# Designing a minibinder against cellulose synthase subunit D

The target is cellulose synthase subunit D from Pseudacidovorax, possibly just one domain of it. The site is a largely nonpolar patch of helices and loops with charged residues along its edge.

Target: MELGEGLPDSELKALFARLGRRVAQSMPLERCQTVAELEAAMNRAWADMRWGFVRLHEDEDRLWLQHHCQPLVASFGSVSLPWAQSFFEGVYEGWLEAQGSPAALAVSALVPDAVEPTVSPRIHLQLHRRADR

Starting binder, 94 residues: SFFNFDFLSEEEKEEIKELAFEIIELAFDIIFPLPTDDDDDDDDDDVEEKIKELKKLIKKFMKLYKKFPDNEVAKKLYKVVKSLEQIVEYLRNN

A model of the two together, with the target as the first chain:
């Protein structure tokens, strides 16, 4: 809460999460019944924005989202990764809430893998229960 | 002076943060315009005016940033501002 690196960082993350939700509200998706339909709808929006594309993967407990950045955005995103993570958390959380995701679920970005390709970096996110860290 | 090196006053920290947040919000208005009534989808003049304002704010931010380039808060804000500037310039040039 005091001065220091953490306070401005938390304020930036909150701002970008709010901006991400605004994007989701400004670019609503059509109603989807399957993960494949949801992925296609999200990717139509991303293609219009030229911000890359997403791959969705469902397993027993979670929905995983892997955002593939456009190469130009990837260059800028790697410099500003913390705000990019919060922004995408906001976008995907907003889209999923509009599809009926319950309030108990949240979207959180994962710690980047050091082996990610530099040409096409990926941001890994999960839809999870808020009580799960 | 030596004792004032890299020090930001609380007022300067607040000013540089406020300016950065203003830049971020304006940049997002350019990149992701809010949905409005379908009264005018042709907003080229509005976008160019926003870009001019963005450049003005970024110049103001850079003047403040140059005073304290080693400050960690300022460096984080600088990285965000420059990333958004590059995205906006890319979209402008198509």
């Amino acid at each position: 809460m005091e001065l220091g690196e953490g306070l401005p960082d938390s304020e930036l993350k909150a701002l970008f999460a709010r901006l991400g939700r605004r994007v989701a509200q400004s670019m609503p998706l059509e109603r989807c019944q399957t993960v494949a339909e949801l992925e296609a709808a999200m990717n139509r929006a991303w293609a219009d924005m030229r911000w890359g594309f997403v791959r969705l993967h469902e397993d027993e407990d979670r929905l995983w989202l892997q955002h593939h950045c456009q190469p130009l955005v990837a260059s800028f995103g790697s410099v500003s990764l913390p705000w990019a993570q919060s922004f995408f958390e906001g976008v995907y959380e907003g889209w999923l809430e509009a599809q009926g995701s319950p309030a108990a679920l949240a979207v959180s970005a994962l710690v980047p893998d050091a082996v990610e390709p530099t040409v096409s970096p990926r941001i890994h996110l999960q839809l999870h229960r808020r009580a799960d860290r | 002076s030596f004792f004032n090196f890299d020090f930001l006053s609380e007022e300067e920290k607040e000013e540089i943060k406020e300016l950065a947040f203003e830049i971020i919000e304006l940049a997002f208005d350019i990149i992701f315009p809010l949905p409005t009534d379908d009264d005018d989808d042709d907003d080229d003049d509005d976008v160019e005016e926003k870009i001019k304002e963005l450049k003005k704010l970024i110049k103001k931010f850079m003047k403040l940033y140059k005073k304290f380039p080693d400050n960690e808060v300022a460096k984080k804000l600088y990285k965000v501002v420059k990333s958004l500037e590059q995205i906006v310039e890319y979209l402008r040039n198509n």

All structures and effects on binding here are computational predictions, not measurements. Each mutant is built on the baseline, the best design so far, and compared with it. Edited residues are always the binder's, and the residues they touch are the target's.

## The two contact helices

The first mutant is K13M/F21Y/F28L, all in helix 1. K13 has no stable partner, F21 lies against E11, L12 and L15, and F28 against F16, L19 and F87. The combination is expected to weaken binding greatly. The binder shifts, and Y21 adds a hydrogen bond to E11, but L28 loses F87. Leucine may be too short for this pocket.

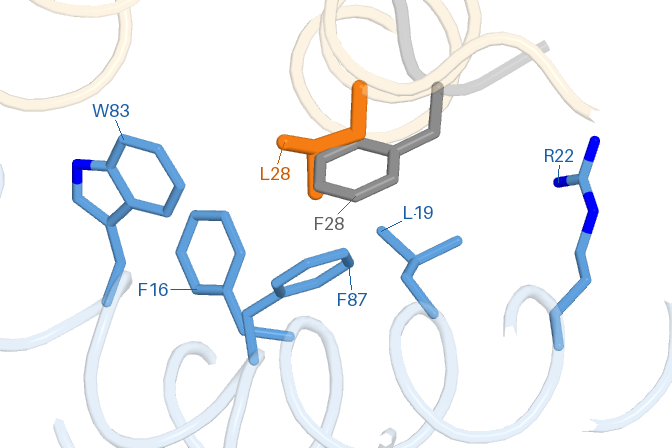
F28L near target F16, L19 and F87, with the old side chain gray, the new one orange and target residues blue. Dashes in these pictures mark polar contacts in a single prediction; the description keeps to bonds found in a majority of the models.

In D29R/E72S, D29 starts out in a salt bridge with R22, while E72 makes no lasting contact. Against the baseline, this mutant likely loses on binding. The binder docks differently, with R29 hydrogen bonding to S26. Replacing an acid with a positive charge beside the target's arginine is the probable cost.

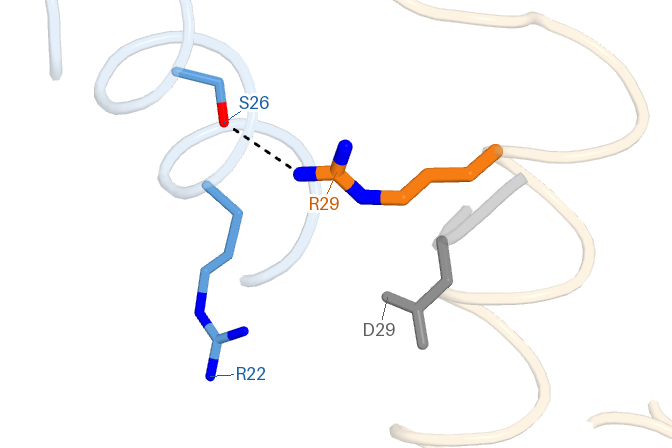
D29R with target R22 and S26.

K79G/V80T/L84F changes helix 3, where K79 touches target V79, V80 rests on F16 and W83, and L84 has no regular contact. This mutant shows a large predicted loss of affinity. In a shifted pose, F84 reaches F16 and W83, but G79 and T80 engage nothing. Glycine may loosen the helix, and threonine's hydroxyl may suit the aromatic surface poorly.

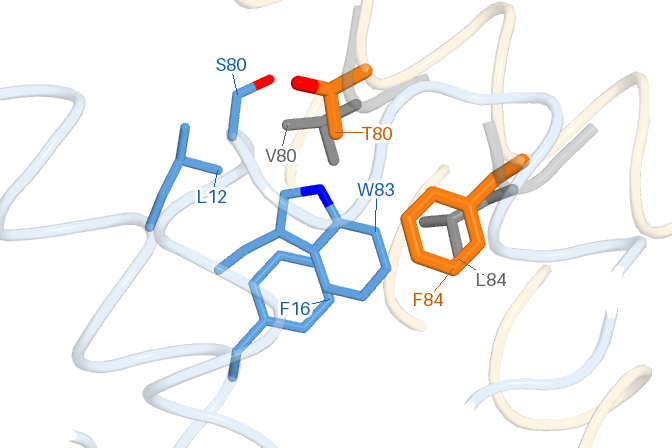
V80T and L84F near target F16 and W83.

Next is I24F/E25D/L34D. I24 meets L15 and F16, E25 touches L15 and pairs with R18, and L34 leans on R22. Predicted affinity turns out far lower. The binder cannot be placed reliably, so there are no new contacts to read. Crowding at 24 and a shorter reach at 25 are both plausible.

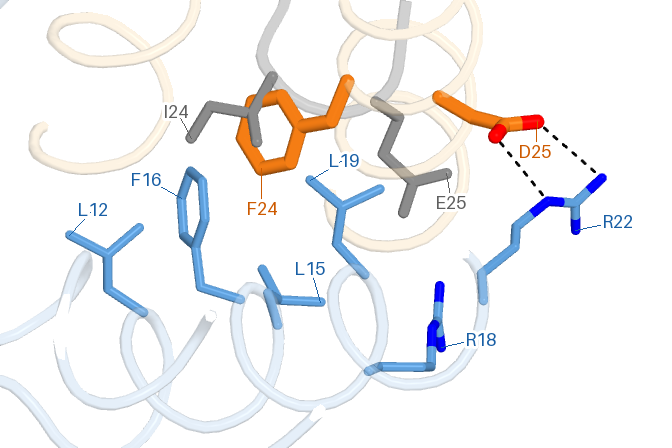
I24F and E25D near target L15, F16 and R18.

## Around the target's aromatic residues

I31V/L77P replaces I31, which touches W51, and L77, which touches L12. It is expected to weaken binding sharply. V31 falls short of W51, P77 meets L7 instead of L12, and binder F32 loses F87. Proline cannot donate a backbone hydrogen bond and may distort helix 3.

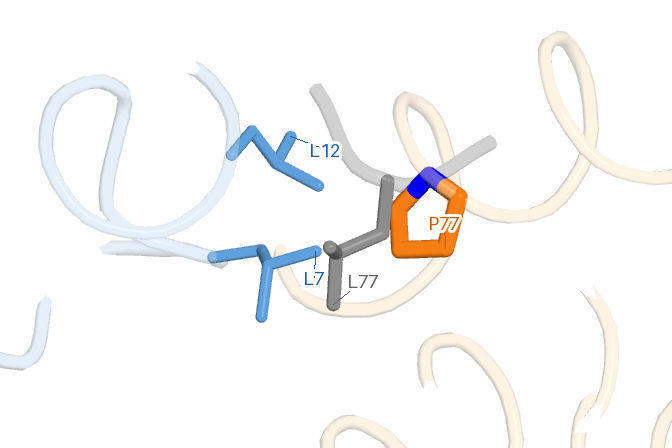
L77P with target L7 and L12.

F28M/E72H returns to the phenylalanine against F16, L19 and F87, along with the unengaged E72. It likely loses to the baseline on binding. H72 only grazes G4. M28 keeps the old partners and adds W83, but the binder moves and its F32 loses V23 and M49. Since leucine also fares poorly at 28, a rigid ring may matter more than reach.

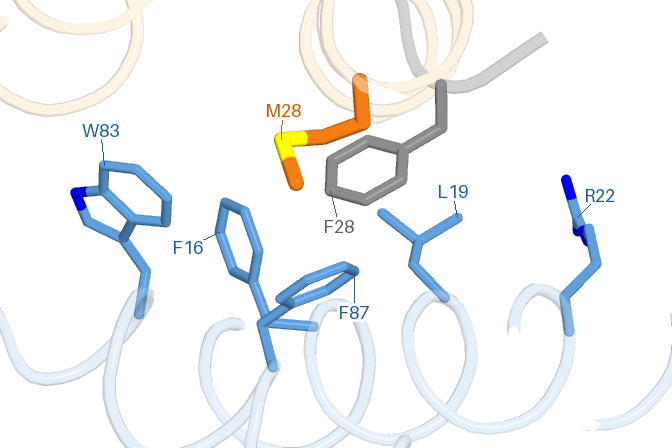
F28M among target F16, L19, W83 and F87.

In E10M/L84M/I87K, only I87 has established partners, W51 and F76. Compared with the baseline, modelled affinity drops steeply. The binder repositions and M84 finds F76, but K87 merely brushes S75. A charged amine is probably a poor substitute for isoleucine between aromatic rings.

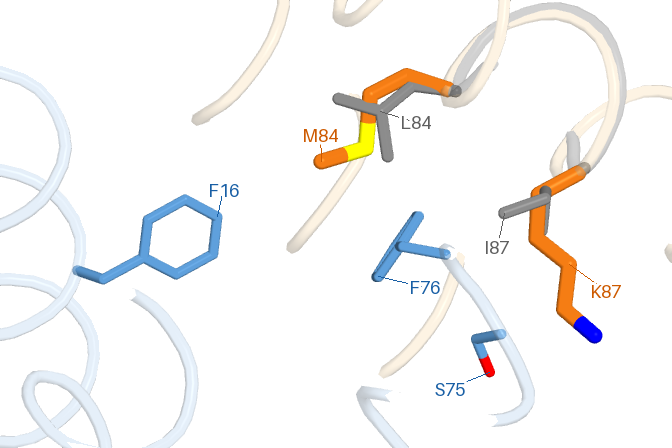
I87K and L84M near target S75 and F76, with the old binder laid onto the new pose.

E25R/E72Q/L84R changes the glutamate that touches L15 and pairs with R18, plus two residues without stable contacts. Computed affinity comes out much lower. R25 sits close to target R22, R84 lies against F76, and binder F21 slides off E11 and L12. Repulsion between arginines may drive the move, which a new salt bridge from binder E18 to R18 does not redeem.

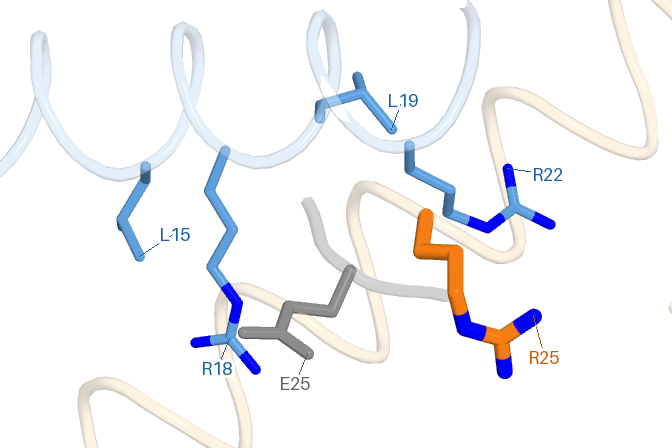
E25R near target R18 and R22.

In E10L/F32T/K76M, E10 is free, F32 spans V23, M49, W51 and F87, and K76 forms a salt bridge with D9. These edits are expected to weaken binding severely. T32 only skims S26, and M76 skims L7 and L12. Losing a nonpolar contact and a charge pair together could explain it.

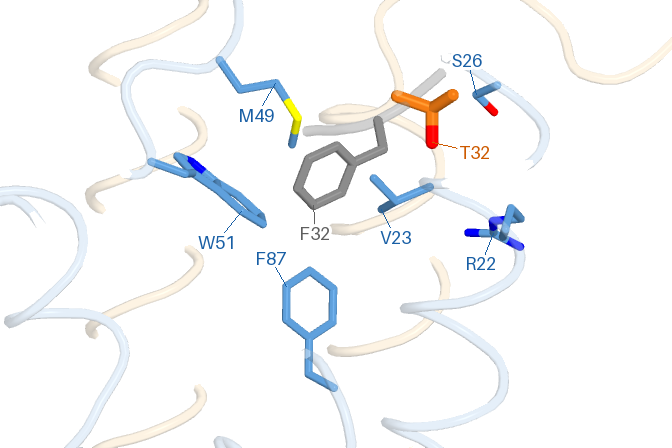
F32T near target V23, S26, M49, W51 and F87.

## The ends of helix 3 and the facing surface

V73S/L91Q edits V73, which touches P8, and L91, which has no consistent partner. Against the baseline, it likely wins on binding, and both edits are carried forward. S73 still touches P8, while Q91 donates a hydrogen bond to the backbone of M49. That bond is a plausible source of the gain, though neither edit is tested alone.

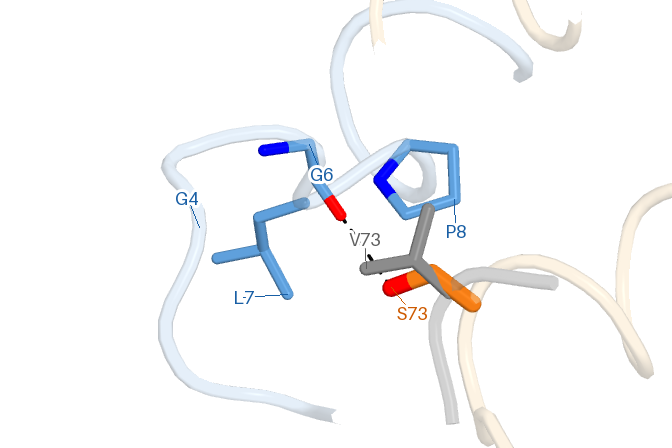
V73S near target G4, G6, L7 and P8.

Next comes I24K/I31L/Y90W. I24 contacts L15 and F16, and I31 contacts W51. Y90 now lies against R50 and L72 and hydrogen bonds to the R50 backbone. The mutant shows a major loss of predicted affinity, with no trustworthy placement on the target. Lysine brings charge to a greasy patch and tryptophan lacks tyrosine's hydroxyl, so either could be responsible.

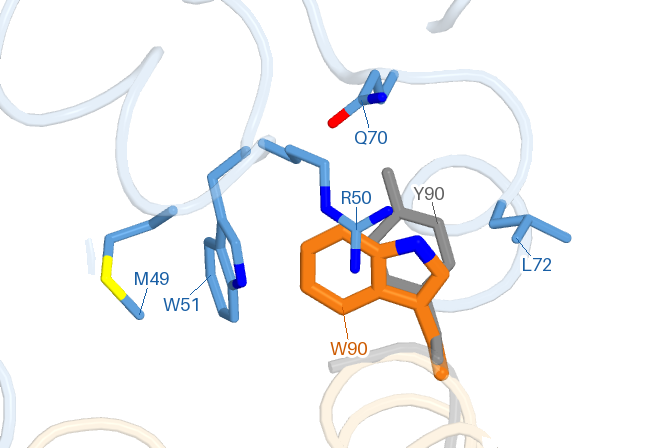
Y90W near target R50, W51 and L72, with the variant laid onto the earlier design's pose.

In F32Y/S73I/L77E, F32 covers V23, M27, M49, W51 and F87, S73 meets P8, and L77 meets L12. Modelled affinity turns out far lower. I73 keeps P8, but Y32 retains only V23 and M49, and E77 leaves L12. Polar groups seem unwelcome at 32 and 77, consistent with the earlier threonine at 32.

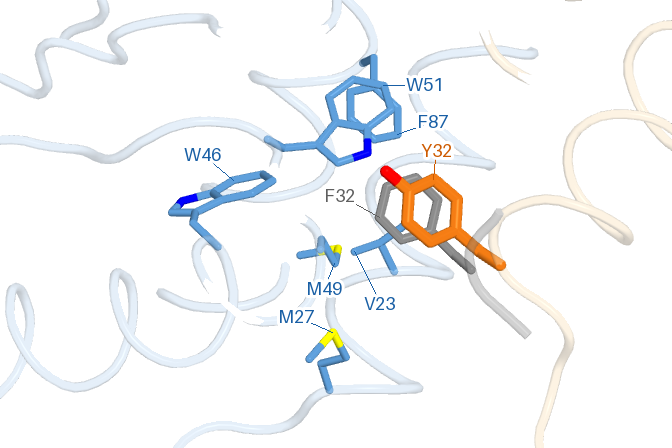
F32Y near target V23, M27, M49, W51 and F87.

K17I/P35L/L77I alters K17's salt bridge with E11, P35's light touch on S26 and L77's contact with L12. It is expected to weaken binding. L35 reaches R22 and V23, but neither isoleucine holds a contact. The missing salt bridge may matter, and L12 seems to need leucine's shape at 77, since proline and glutamate lose it too.

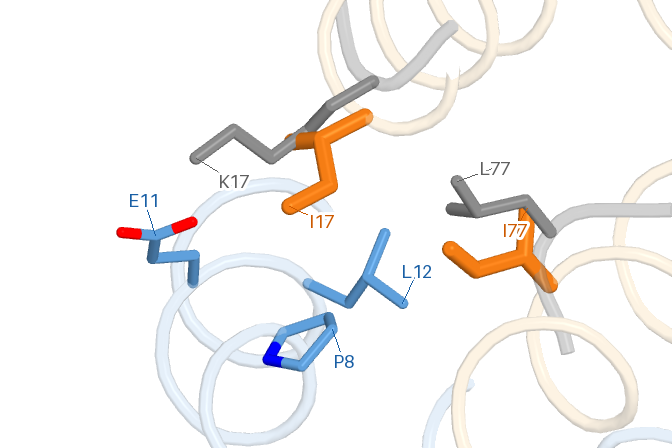
K17I and L77I near target P8, E11 and L12.

## The end of helix 1 and the W51 region

F32I/P35A/K79R replaces F32, with its broad contact from V23 to W51 and F87, and P35, which grazes S26. K79 has no stable partner in this baseline. The mutant likely wins on binding and becomes the new baseline.

The binder settles into a shifted position, with I32 against R22 and V23, A35 against M49 and R79 against L81. Binder T36 gains M27, and Y90 adds a hydrogen bond to R50. So 32 need not be aromatic in this combination. Smaller nonpolar residues at 32 and 35 may let the helix sit more snugly, though the edits' contributions cannot be separated.

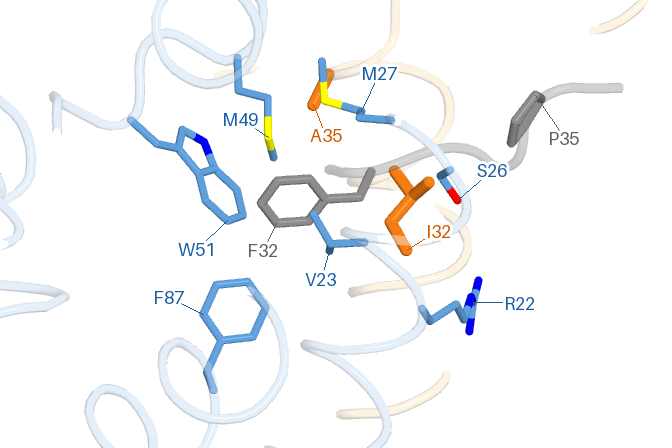
F32I and P35A near target R22, V23, M27 and M49.

In L19I/I31F/I87M, binder L19 has no target partner, I31 touches W51, and I87 touches W51, S75, F76 and W83. Predicted affinity shows essentially no change, and the baseline stays. F31 keeps W51, while M87 keeps W51 and W83. As the binder shifts, its S73 and L77 pick up L7, and its E25 loses L15. These positions appear to tolerate other sizeable nonpolar residues, although gains and losses may cancel.

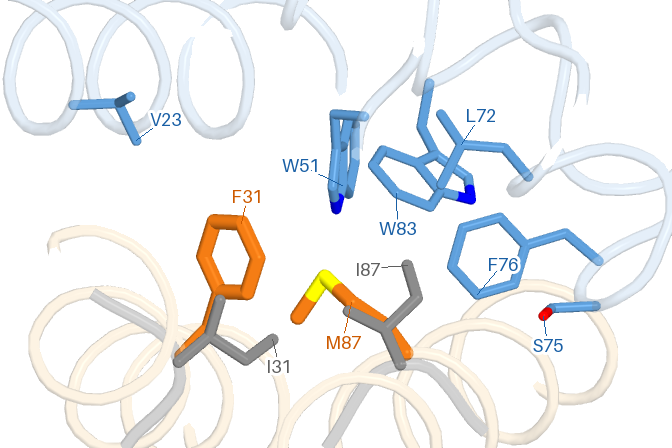
I87M and I31F near target W51, S75, F76 and W83.

I31V/I32V/Q86F changes I31 on W51, I32 on R22 and V23, and Q86, which brushes S75. Computed affinity turns out lower, so the edits are dropped. V31 still reaches W51 and F86 rests on S75, but V32 makes only glancing contact with V23 and S26. Valine is probably too small at 32.

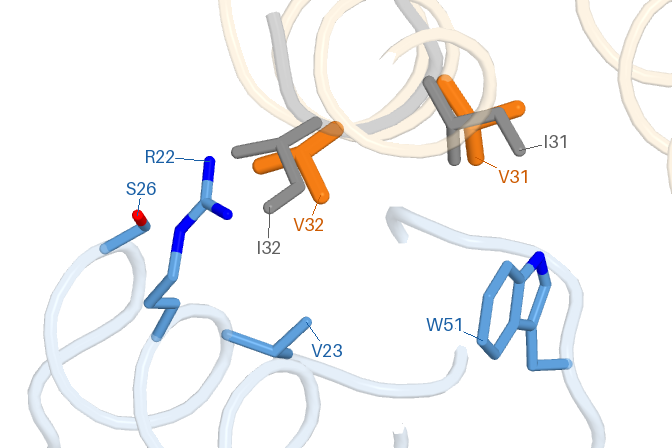
I32V and I31V near target R22, V23, S26 and W51.

## What the target wants

The best design carries F32I/P35A/V73S/K79R/L91Q. It is predicted to bind better than the start, with a confidently modelled interface.

Final binder: SFFNFDFLSEEEKEEIKELAFEIIELAFDIIIPLATDDDDDDDDDDVEEKIKELKKLIKKFMKLYKKFPDNESAKKLYRVVKSLEQIVEYQRNN

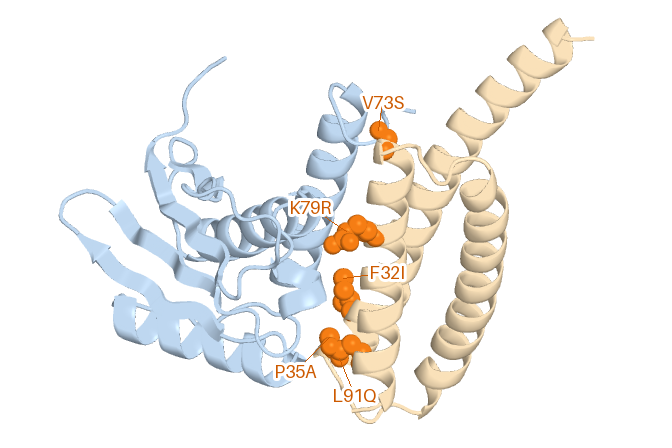
The final complex, with the target pale blue, the binder pale orange and side chains that differ from the start as orange spheres.

The predictions favor a nonpolar core, with the caveat that every mutant combines edits. Binder F21, I24, F28 and V80 cover the target patch formed by L12, L15, F16, L19, W83 and F87. Positions 31 and 87 want sizeable nonpolar side chains against W51, and isoleucine at 32 works well alongside alanine at 35. Leucine remains the preferred residue at 77.

Around that core, the predictions favor complementary charge: binder K17 opposite target E11, and binder E25 and D29 opposite target R18 and R22. Polar residues suit the ends of helix 3. In the final model, binder Y90 and Q91 hydrogen bond to target R50 and M49, while binder S73 bonds to the backbone of target E2, L3 and G4.

The changes to avoid are positive charge at 25 or 29, polar or charged groups in the core, loss of the ring at 28, valine at 32, and proline or glycine within helix 3.